User: The target is a YCII-related domain-containing protein from Bacteroidota.

Target sequence: MTQYLVTGTDFTTEGALDHRMAIRPQHIDMMKNLKESGNFLLGGAFLDEQGIMRGSSLVLQFETESDLQKWMSEEPYILNKVWETVDVKQYKIAQI

Starting nanobody, numbered sequentially along the chain: EVQLVESGGRLVRTGGSLRLSCAASGYTFDTSIVGWFRQAPGKEREVVAIIQWSLGNTWYADSVKGRFTISRDNAKNTVYLQMNSLKPEDTAVYYCARIGIKKRGGNFALSGFYWGQGTQVTVSS

This is the structural model for those sequences.
């Protein structure tokens, strides 16, 4: 499988955190499904100085580019515009 | 400036067929994932069918496999959903959506995401 570092950055508009929290149960369910299929390696939220979530960092893996794009088409944070920007880079977890 | 316009939704009988169209203006689909989604009354919006424009791959929800076909016309910048063997549970507002992907080597970025206005499909017994 190819590993990918996914960085999602939330909107900075008023109500962005509340919107993230409203959609988060669907996002967590998606991440649980990816973990069960072996596609989820690591994930977490970026925090600001007040400890408030402002984005996400995920390490995912997929057999094909098509599978990655299918995930993007179903991801609740994309479909519901929680993330304003999404960047996906090929990645390799360091073994230490 | 980017607009997606769905058309073709109407009332049809159980077992009937219907073709939906989604035309884009203000951009091309060439580096996009394009899909049909639906929302039935009192339910969450769900994915129905998706086409990866540049790769040509398609996916279907299990509930529509073998009955629905997504297709494209590059020259008209249009995506279609052919719906056959319609059932009352297919009654919903159908939305077209475009997920823009900017690709560089093995890396990707979201370049834009847009919903259409929706078109009503009603399947009567």
């Amino acid at each position: 499988m190819t590993q990918y570092l996914v960085t999602g950055t939330d909107f900075t508009t008023e109500g962005a955190l509340d919107h993230r929290m409203a959609i988060r149960p669907q996002h967590i369910d998606m991440m649980k499904n990816l973990k069960e299929s072996g596609n989820f390696l690591l994930g977490g939220a970026f925090l600001d100085e007040q400890g408030i979530m402002r984005g996400s960092s995920l390490v995912l893996q997929f057999e094909t580019e098509s599978d990655l794009q299918k995930w993007m088409s179903e991801e609740p944070y994309i479909l519901n515009k929680v993330w304003e920007t999404v960047d996906v880079k090929q990645y390799k977890i360091a073994q230490i | 400036e980017v607009q997606l316009v769905e058309s073709g939704g109407r009332l049809v009988r159980t077992g009937g067929s219907l073709r939906l169209s989604c035309a884009a203006s203000g951009y091309t689909f060439d580096t996009s994932i394009v899909g049909w989604f639906r929302q039935a009354p009192g339910k969450e919006r769900e994915v129905v069918a998706i086409i990866q424009w540049s790769l040509g791959n398609t996916w279907y929800a299990d509930s529509v496999k073998g009955r629905f076909t997504i297709s494209r016309d590059n020259a008209k910048n249009t995506v279609y959903l052919q719906m056959n063997s319609l059932k009352p549970e297919d009654t919903a507002v159908y939305y077209c959506a475009r997920i823009g992907i900017k690709k560089r080597g093995g890396n990707f970025a979201l370049s834009g995401f847009y919903w259409g206005q929706g078109t009503q499909v009603t399947v009567s017994s």

All structures and binding outcomes here are computer predictions, not measurements.

What does p.Gln52Glu, in the binder's CDR2, do in the first round?

Expert: The predicted effect is negative. Gln52 hydrogen-bonds to target Ser66, through both its backbone and its side chain, and rests against Ser66 and Gln69. With glutamate, the nanobody cannot be placed reliably. Glutamate has a similar shape, but its side chain is charged and cannot donate a hydrogen bond, which probably suits this helix less well. The starting design remains the parent sequence.

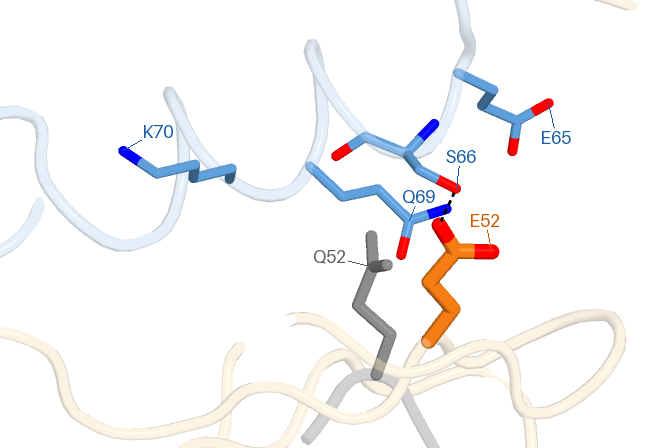
The p.Gln52Glu edit, with the old side chain in gray, the new one in orange, and target Glu65, Ser66, Gln69 and Lys70 in blue. Dashes in these pictures mark polar contacts in a single prediction; a bond that most other predictions lack is treated as absent in the text.

User: What about p.Asn107Gly in CDR3?

Expert: Predicted binding is reduced. Asn107 lies against Lys89 on a target strand and hydrogen-bonds to the backbone of Gln90. The variant has no dependable modelled position. Glycine removes the side chain and may also loosen the loop, so Asn107 stays.

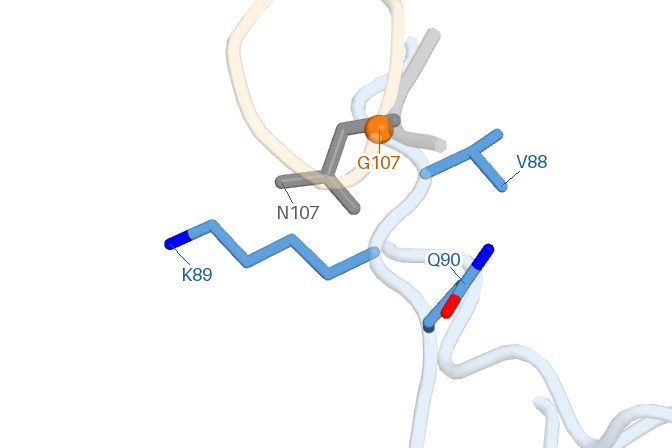
The p.Asn107Gly edit beside target Val88, Lys89 and Gln90.

User: How does p.Lys103His, in the same loop, fare?

Expert: It gives a large predicted loss. Lys103 forms a salt bridge with target Glu65, while the histidine variant's placement is uncertain. Histidine is shorter and mostly uncharged at neutral pH, so it likely cannot sustain that pairing. The lysine is kept.

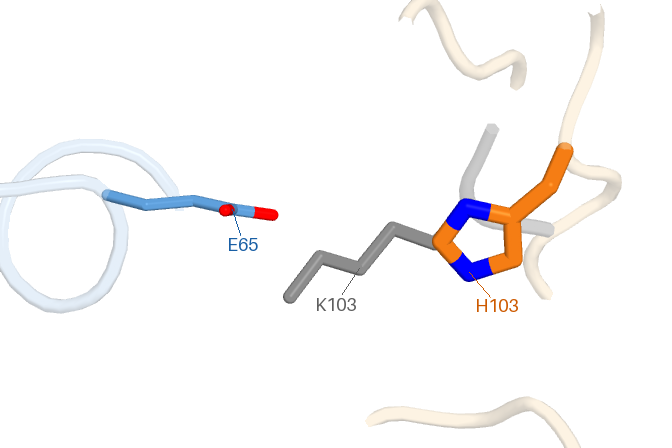
The p.Lys103His edit with target Glu65.

User: What happens with p.Trp59Asn in CDR2?

Expert: Predicted binding is improved, and this variant becomes the parent sequence. Trp59 leans on target Lys70, whereas Asn59 meets Glu74, and the nanobody shifts on the target. Binder Leu55 now reaches target Gln69, and binder Ile99 reaches target Ile78 and Leu79.

In exchange, binder Ile33 leaves target Gln69, binder Phe37 leaves target Leu79, and binder Gln52 loses its hydrogen bond to the backbone of target Ser66. The smaller side chain may let the whole interface settle more favorably, so the benefit need not come from asparagine's own contact.

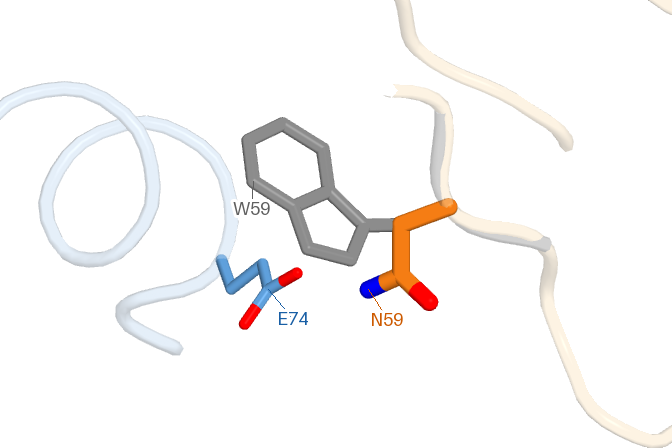
The p.Trp59Asn edit near target Glu74, with the earlier binder laid onto the variant's pose.

User: And p.Gly106Asn in CDR3?

Expert: Predicted binding is essentially unchanged. Gly106 only grazes target Tyr4, Glu65 and Gln90, while asparagine sits against Gln90 and hydrogen-bonds to it. The new bond may merely repay the cost of taking polar groups out of water. The edit is not carried forward.

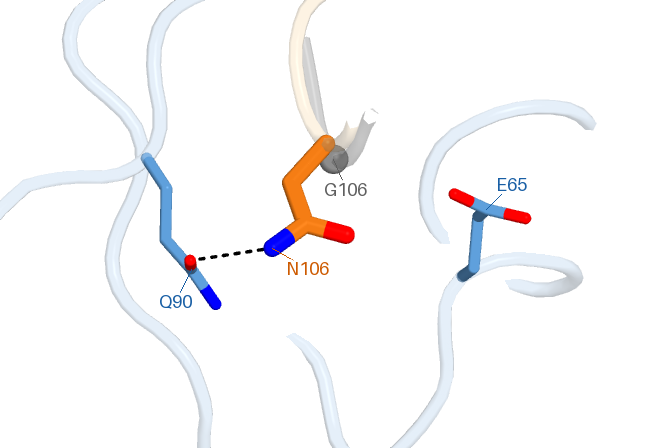
The p.Gly106Asn edit alongside target Glu65 and Gln90.

User: What comes of p.Ile101Phe, also in CDR3?

Expert: This variant is expected to be a stronger binder. Ile101 contacts only target Met72, but phenylalanine spans Met72, Ile78 and Val86. The larger ring appears to fill out a hydrophobic patch where helical residues meet a strand. Binder Gln52 also gains packing against target Gln69 and a hydrogen bond to its backbone. Phe101 joins Asn59 in the parent sequence.

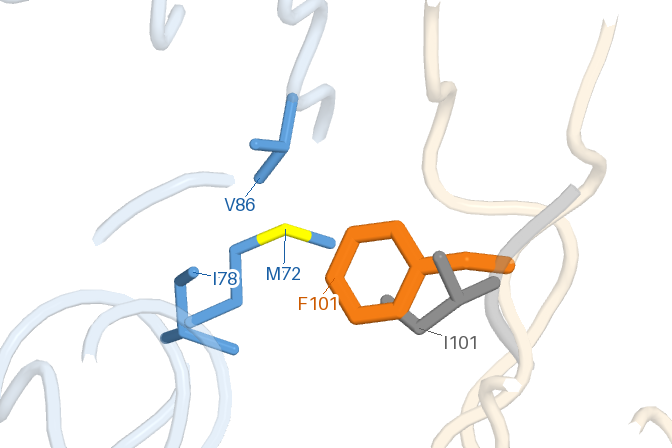
The p.Ile101Phe edit among target Met72, Ile78 and Val86.

User: How does the round with p.Phe108Trp in CDR3 go?

Expert: The predicted effect is about neutral. Phe108 nestles against target Glu65, Leu68, Gln69 and Met72, and its backbone hydrogen-bonds to that of Val88. Tryptophan keeps most of this and adds a hydrogen bond to Glu65, but gives up Leu68. Binder Gln52 also loses its packing and backbone bond with target Gln69. These changes seem to cancel, and Phe108 stays.

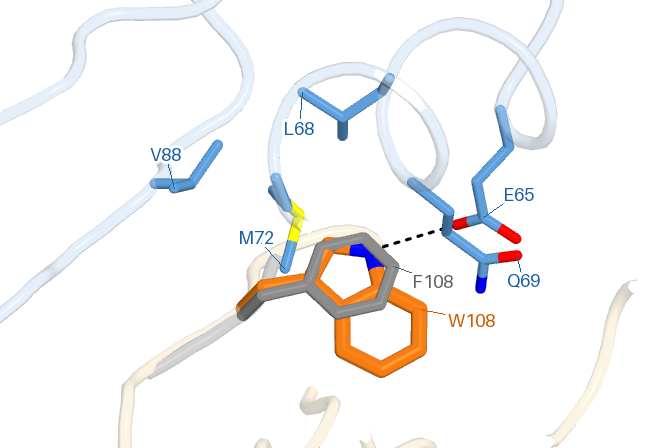
The p.Phe108Trp edit with target Glu65, Leu68, Gln69, Met72 and Val88.

User: What about p.Phe108Leu at the same position?

Expert: Predicted binding is sharply reduced. Leucine preserves the backbone bond to target Val88, but of the ring's packing partners only Met72 remains. Binder Phe101 also loses target Val86, and binder Gln52 loses its bond to the backbone of target Gln69. Leucine is probably too short to cover this surface, hydrophobic though it is, and the edit is dropped.

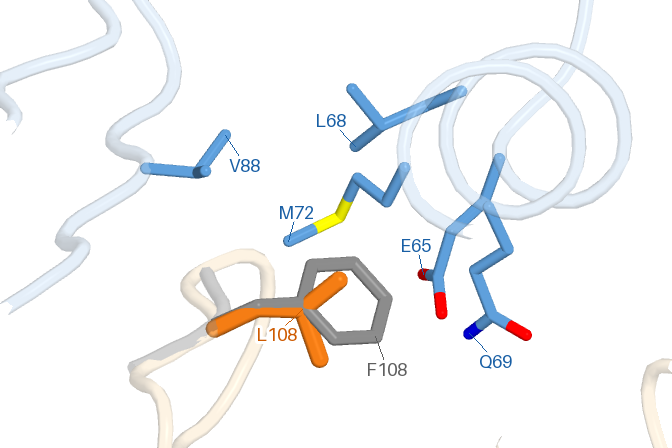
The p.Phe108Leu edit with target Glu65, Leu68, Gln69, Met72 and Val88.

User: What does p.Phe101Tyr do?

Expert: It brings a predicted loss. Tyrosine keeps target Met72 but no longer contacts Ile78 or Val86, and binder Gln52 loses its bond to the backbone of target Gln69. The only chemical addition is a hydroxyl, which may be too polar or take too much room for the ring to sit in this nonpolar patch. Phe101 is retained.

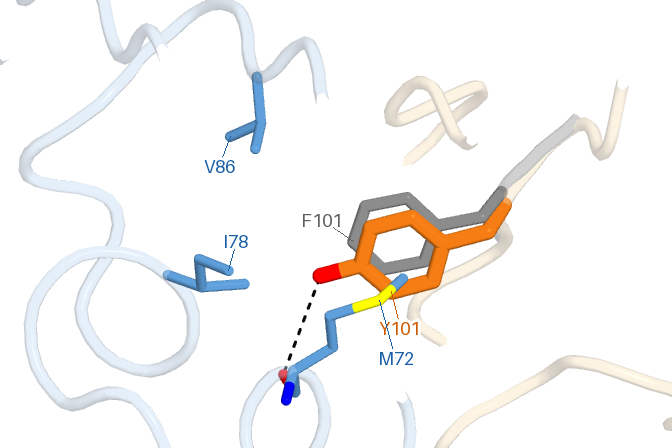
The p.Phe101Tyr edit beside target Met72, Ile78 and Val86.

User: And p.Phe113Asp, further along CDR3?

Expert: The variant is expected to be a much weaker binder. Phe113 rests on target Leu79 and on Lys81 in a loop, and with aspartate no trustworthy arrangement emerges. An acid near a lysine might look attractive, but the ring's contact with leucine and with the lysine's carbon chain probably matters more. The parent sequence stands.

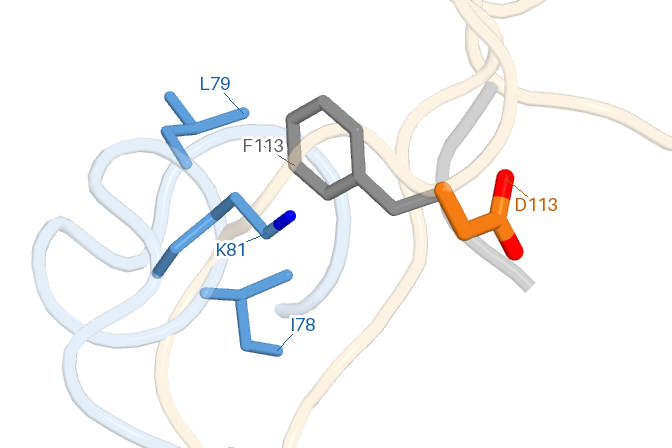
The p.Phe113Asp edit near target Ile78, Leu79 and Lys81, with the variant laid onto the earlier design's pose.

User: How does p.Phe108Met compare with the parent sequence?

Expert: The predicted effect is negative. Methionine retains target Glu65, Gln69 and Met72 and the backbone bond to Val88, but misses Leu68. It covers more than leucine does, in keeping with its smaller penalty. Since tryptophan also misses Leu68 at no clear cost, a broad, rigid aromatic face is the likelier requirement. Phe108 remains.

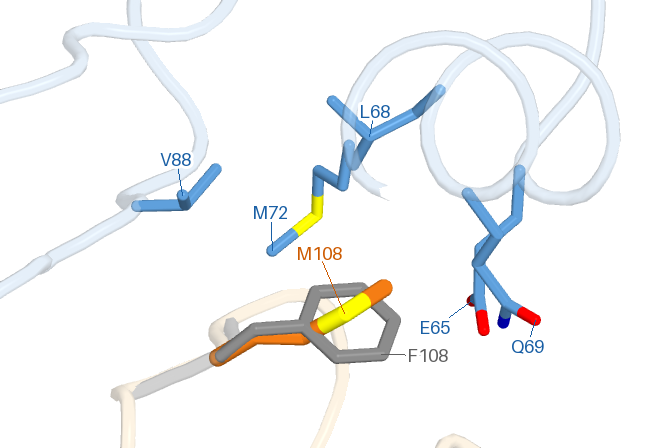
The p.Phe108Met edit among target Glu65, Leu68, Gln69, Met72 and Val88.

User: What follows from p.Ile99Trp, at the start of CDR3?

Expert: A large predicted loss follows, and the edit is set aside. In the current parent sequence, Ile99 contacts target Leu79, while tryptophan contacts both Ile78 and Leu79. The contacts do not explain the result, though so much bulk at the base of the loop could strain its shape.

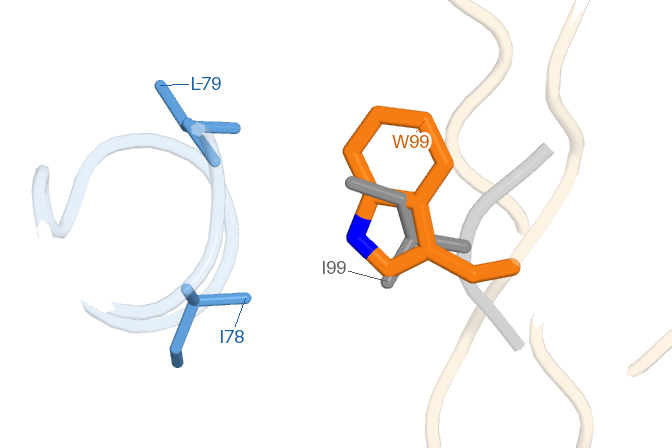
The p.Ile99Trp edit next to target Ile78 and Leu79.

User: What about p.Ile50Leu in CDR2?

Expert: Predicted binding stays about level. Ile50 touches target Ser73, and leucine touches Leu79 instead. The two side chains match in size and are both hydrophobic, so one contact plausibly substitutes for the other. The parent sequence keeps Ile50.

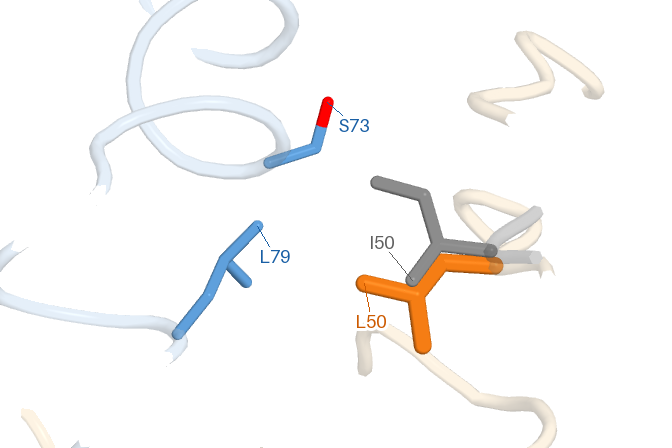
The p.Ile50Leu edit with target Ser73 and Leu79.

User: How does p.Leu110His in CDR3 turn out?

Expert: The predicted effect is strongly negative. Leu110 lies against target Val86, and their backbones are hydrogen-bonded. Histidine keeps both interactions, and adds contact with target Thr85 and a hydrogen bond to the backbone of Glu84. The contacts alone therefore do not account for the loss. One possibility is that burying a polar ring against valine costs more than the new bond returns. Leu110 is kept.

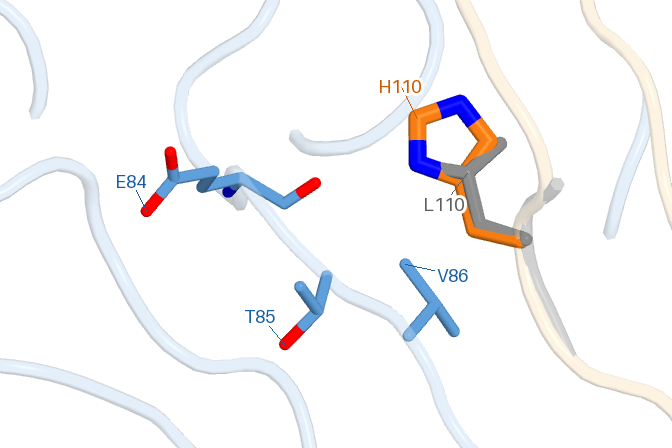
The p.Leu110His edit alongside target Glu84, Thr85 and Val86.

User: And the round with p.Ile99Thr?

Expert: Predicted binding is greatly reduced. Isoleucine offers a nonpolar surface to target Leu79, and with the smaller, more polar threonine the complex cannot be modelled with confidence. Taken with the tryptophan result, this suggests that the position needs a hydrophobic side chain of moderate size. Ile99 stays.

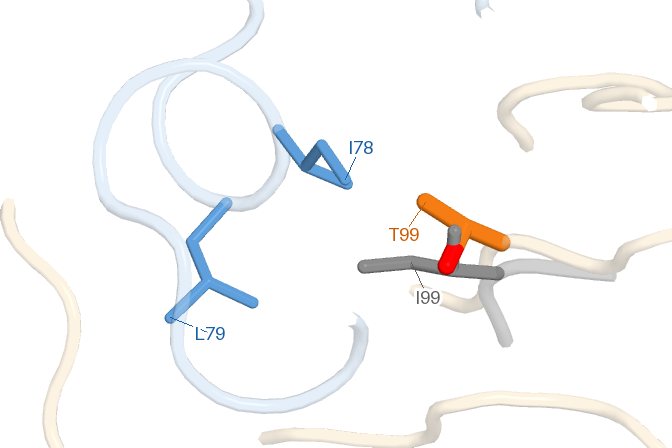
The p.Ile99Thr edit near target Ile78 and Leu79.

User: What does p.Asp30Gln do in CDR1?

Expert: There is no appreciable predicted change. Neither aspartate nor glutamine makes a consistent contact with the target, which probably explains why removing the charge matters so little. The edit is not adopted.

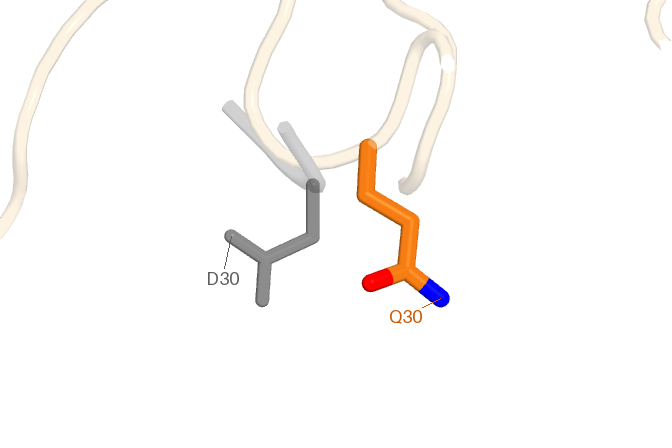
The p.Asp30Gln edit, with no target residue close enough to be drawn.

User: What about p.Leu55Thr in CDR2?

Expert: The variant is expected to bind about as well as the parent sequence. Leu55 lies across target Ser66 and Gln69, while threonine just brushes Ser66. Leucine's packing on these polar residues seems to contribute little, but it stays in place.

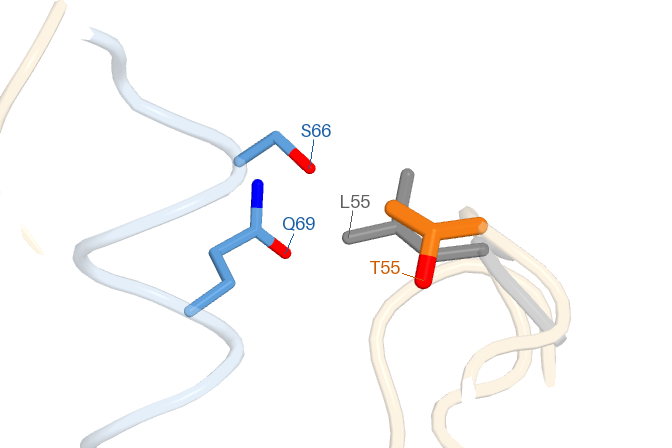
The p.Leu55Thr edit beside target Ser66 and Gln69.

User: How does the neighboring edit, p.Ser54Asn, fare?

Expert: It gives a predicted gain and enters the parent sequence. Ser54 only skims target Gln69, and Asn54 has no persistent target contact. Elsewhere, binder Thr31 gains a hydrogen bond to target Gln69, while binder Gln52 loses its packing on that residue and its bond to that backbone. The benefit is probably indirect, perhaps through how CDR1 and CDR2 sit around Gln69, but the contacts do not settle it.

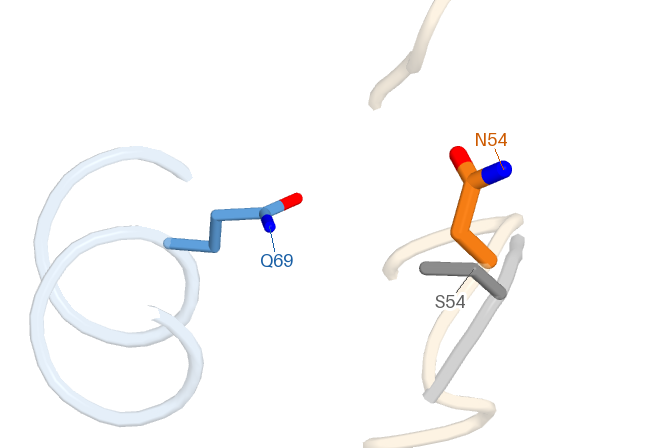
The p.Ser54Asn edit with target Gln69.

User: What happens with p.Phe101Pro in CDR3?

Expert: This one is expected to be a far weaker binder. Phe101 bridges target Met72, Ile78 and Val86, whereas the proline variant finds no reliable placement. Proline lacks the aromatic ring's reach and restricts the backbone, so it may both uncover the patch and distort the loop. Phe101 is retained.

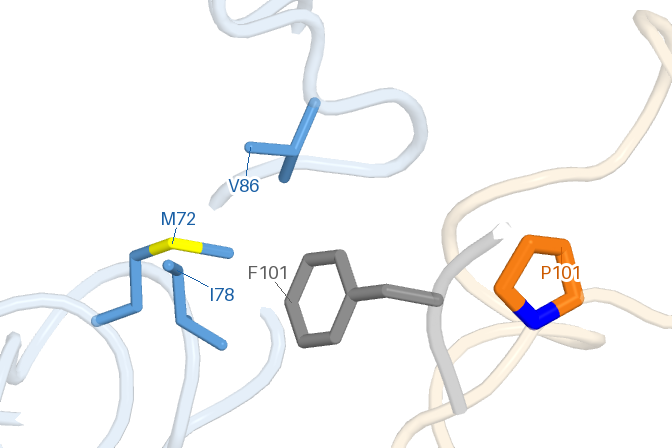
The p.Phe101Pro edit near target Met72, Ile78 and Val86, with the variant laid onto the earlier design's pose.

User: Which variant ranks highest overall?

Expert: The one combining p.Ser54Asn, p.Trp59Asn and p.Ile101Phe. Its predicted binding is greatly improved over the start, and its interface is modelled with confidence.

Final sequence: EVQLVESGGRLVRTGGSLRLSCAASGYTFDTSIVGWFRQAPGKEREVVAIIQWNLGNTNYADSVKGRFTISRDNAKNTVYLQMNSLKPEDTAVYYCARIGFKKRGGNFALSGFYWGQGTQVTVSS

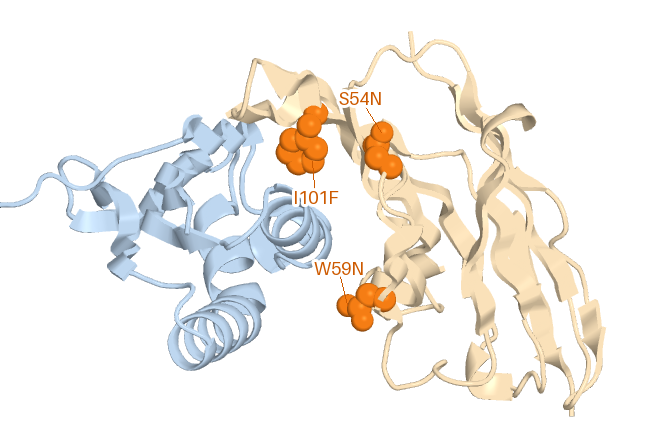
The whole final complex, with the target in pale blue, the binder in pale orange and the side chains that differ from the start as orange spheres.

User: What does this target want from a binder?

Expert: The predictions favor a CDR3 that pairs with a target strand while covering the hydrophobic surface beside it. Binder Phe108 and Leu110 make the backbone hydrogen bonds, to target Val88 and Val86 respectively. Position 108 does best with a large aromatic side chain, and position 110 prefers leucine to histidine. Phenylalanine is favored at 101, over target Met72, Ile78 and Val86, and at 113, against target Leu79 and Lys81. Position 99 suits a medium-sized hydrophobic residue, such as isoleucine, near target Ile78 and Leu79.

Around that core, the predictions favor specific polar partners: binder Lys103 for target Glu65, binder Asn107 for the backbone of target Gln90, and a neutral glutamine at 52. In the final model, that glutamine and binder Thr31 both hydrogen-bond to target Gln69. Asparagine is preferred to tryptophan at 59 and to serine at 54, possibly for indirect reasons. Binder positions 30, 50, 55 and 106 each tolerate the one substitution tried.

The predictions argue against acids at 52 or 113, histidine at 103 or 110, glycine at 107, leucine or methionine at 108, tyrosine or proline at 101, and either tryptophan or threonine at 99. They favor well-fitted nonpolar side chains in the core, and an added hydrogen bond does not by itself bring a predicted gain.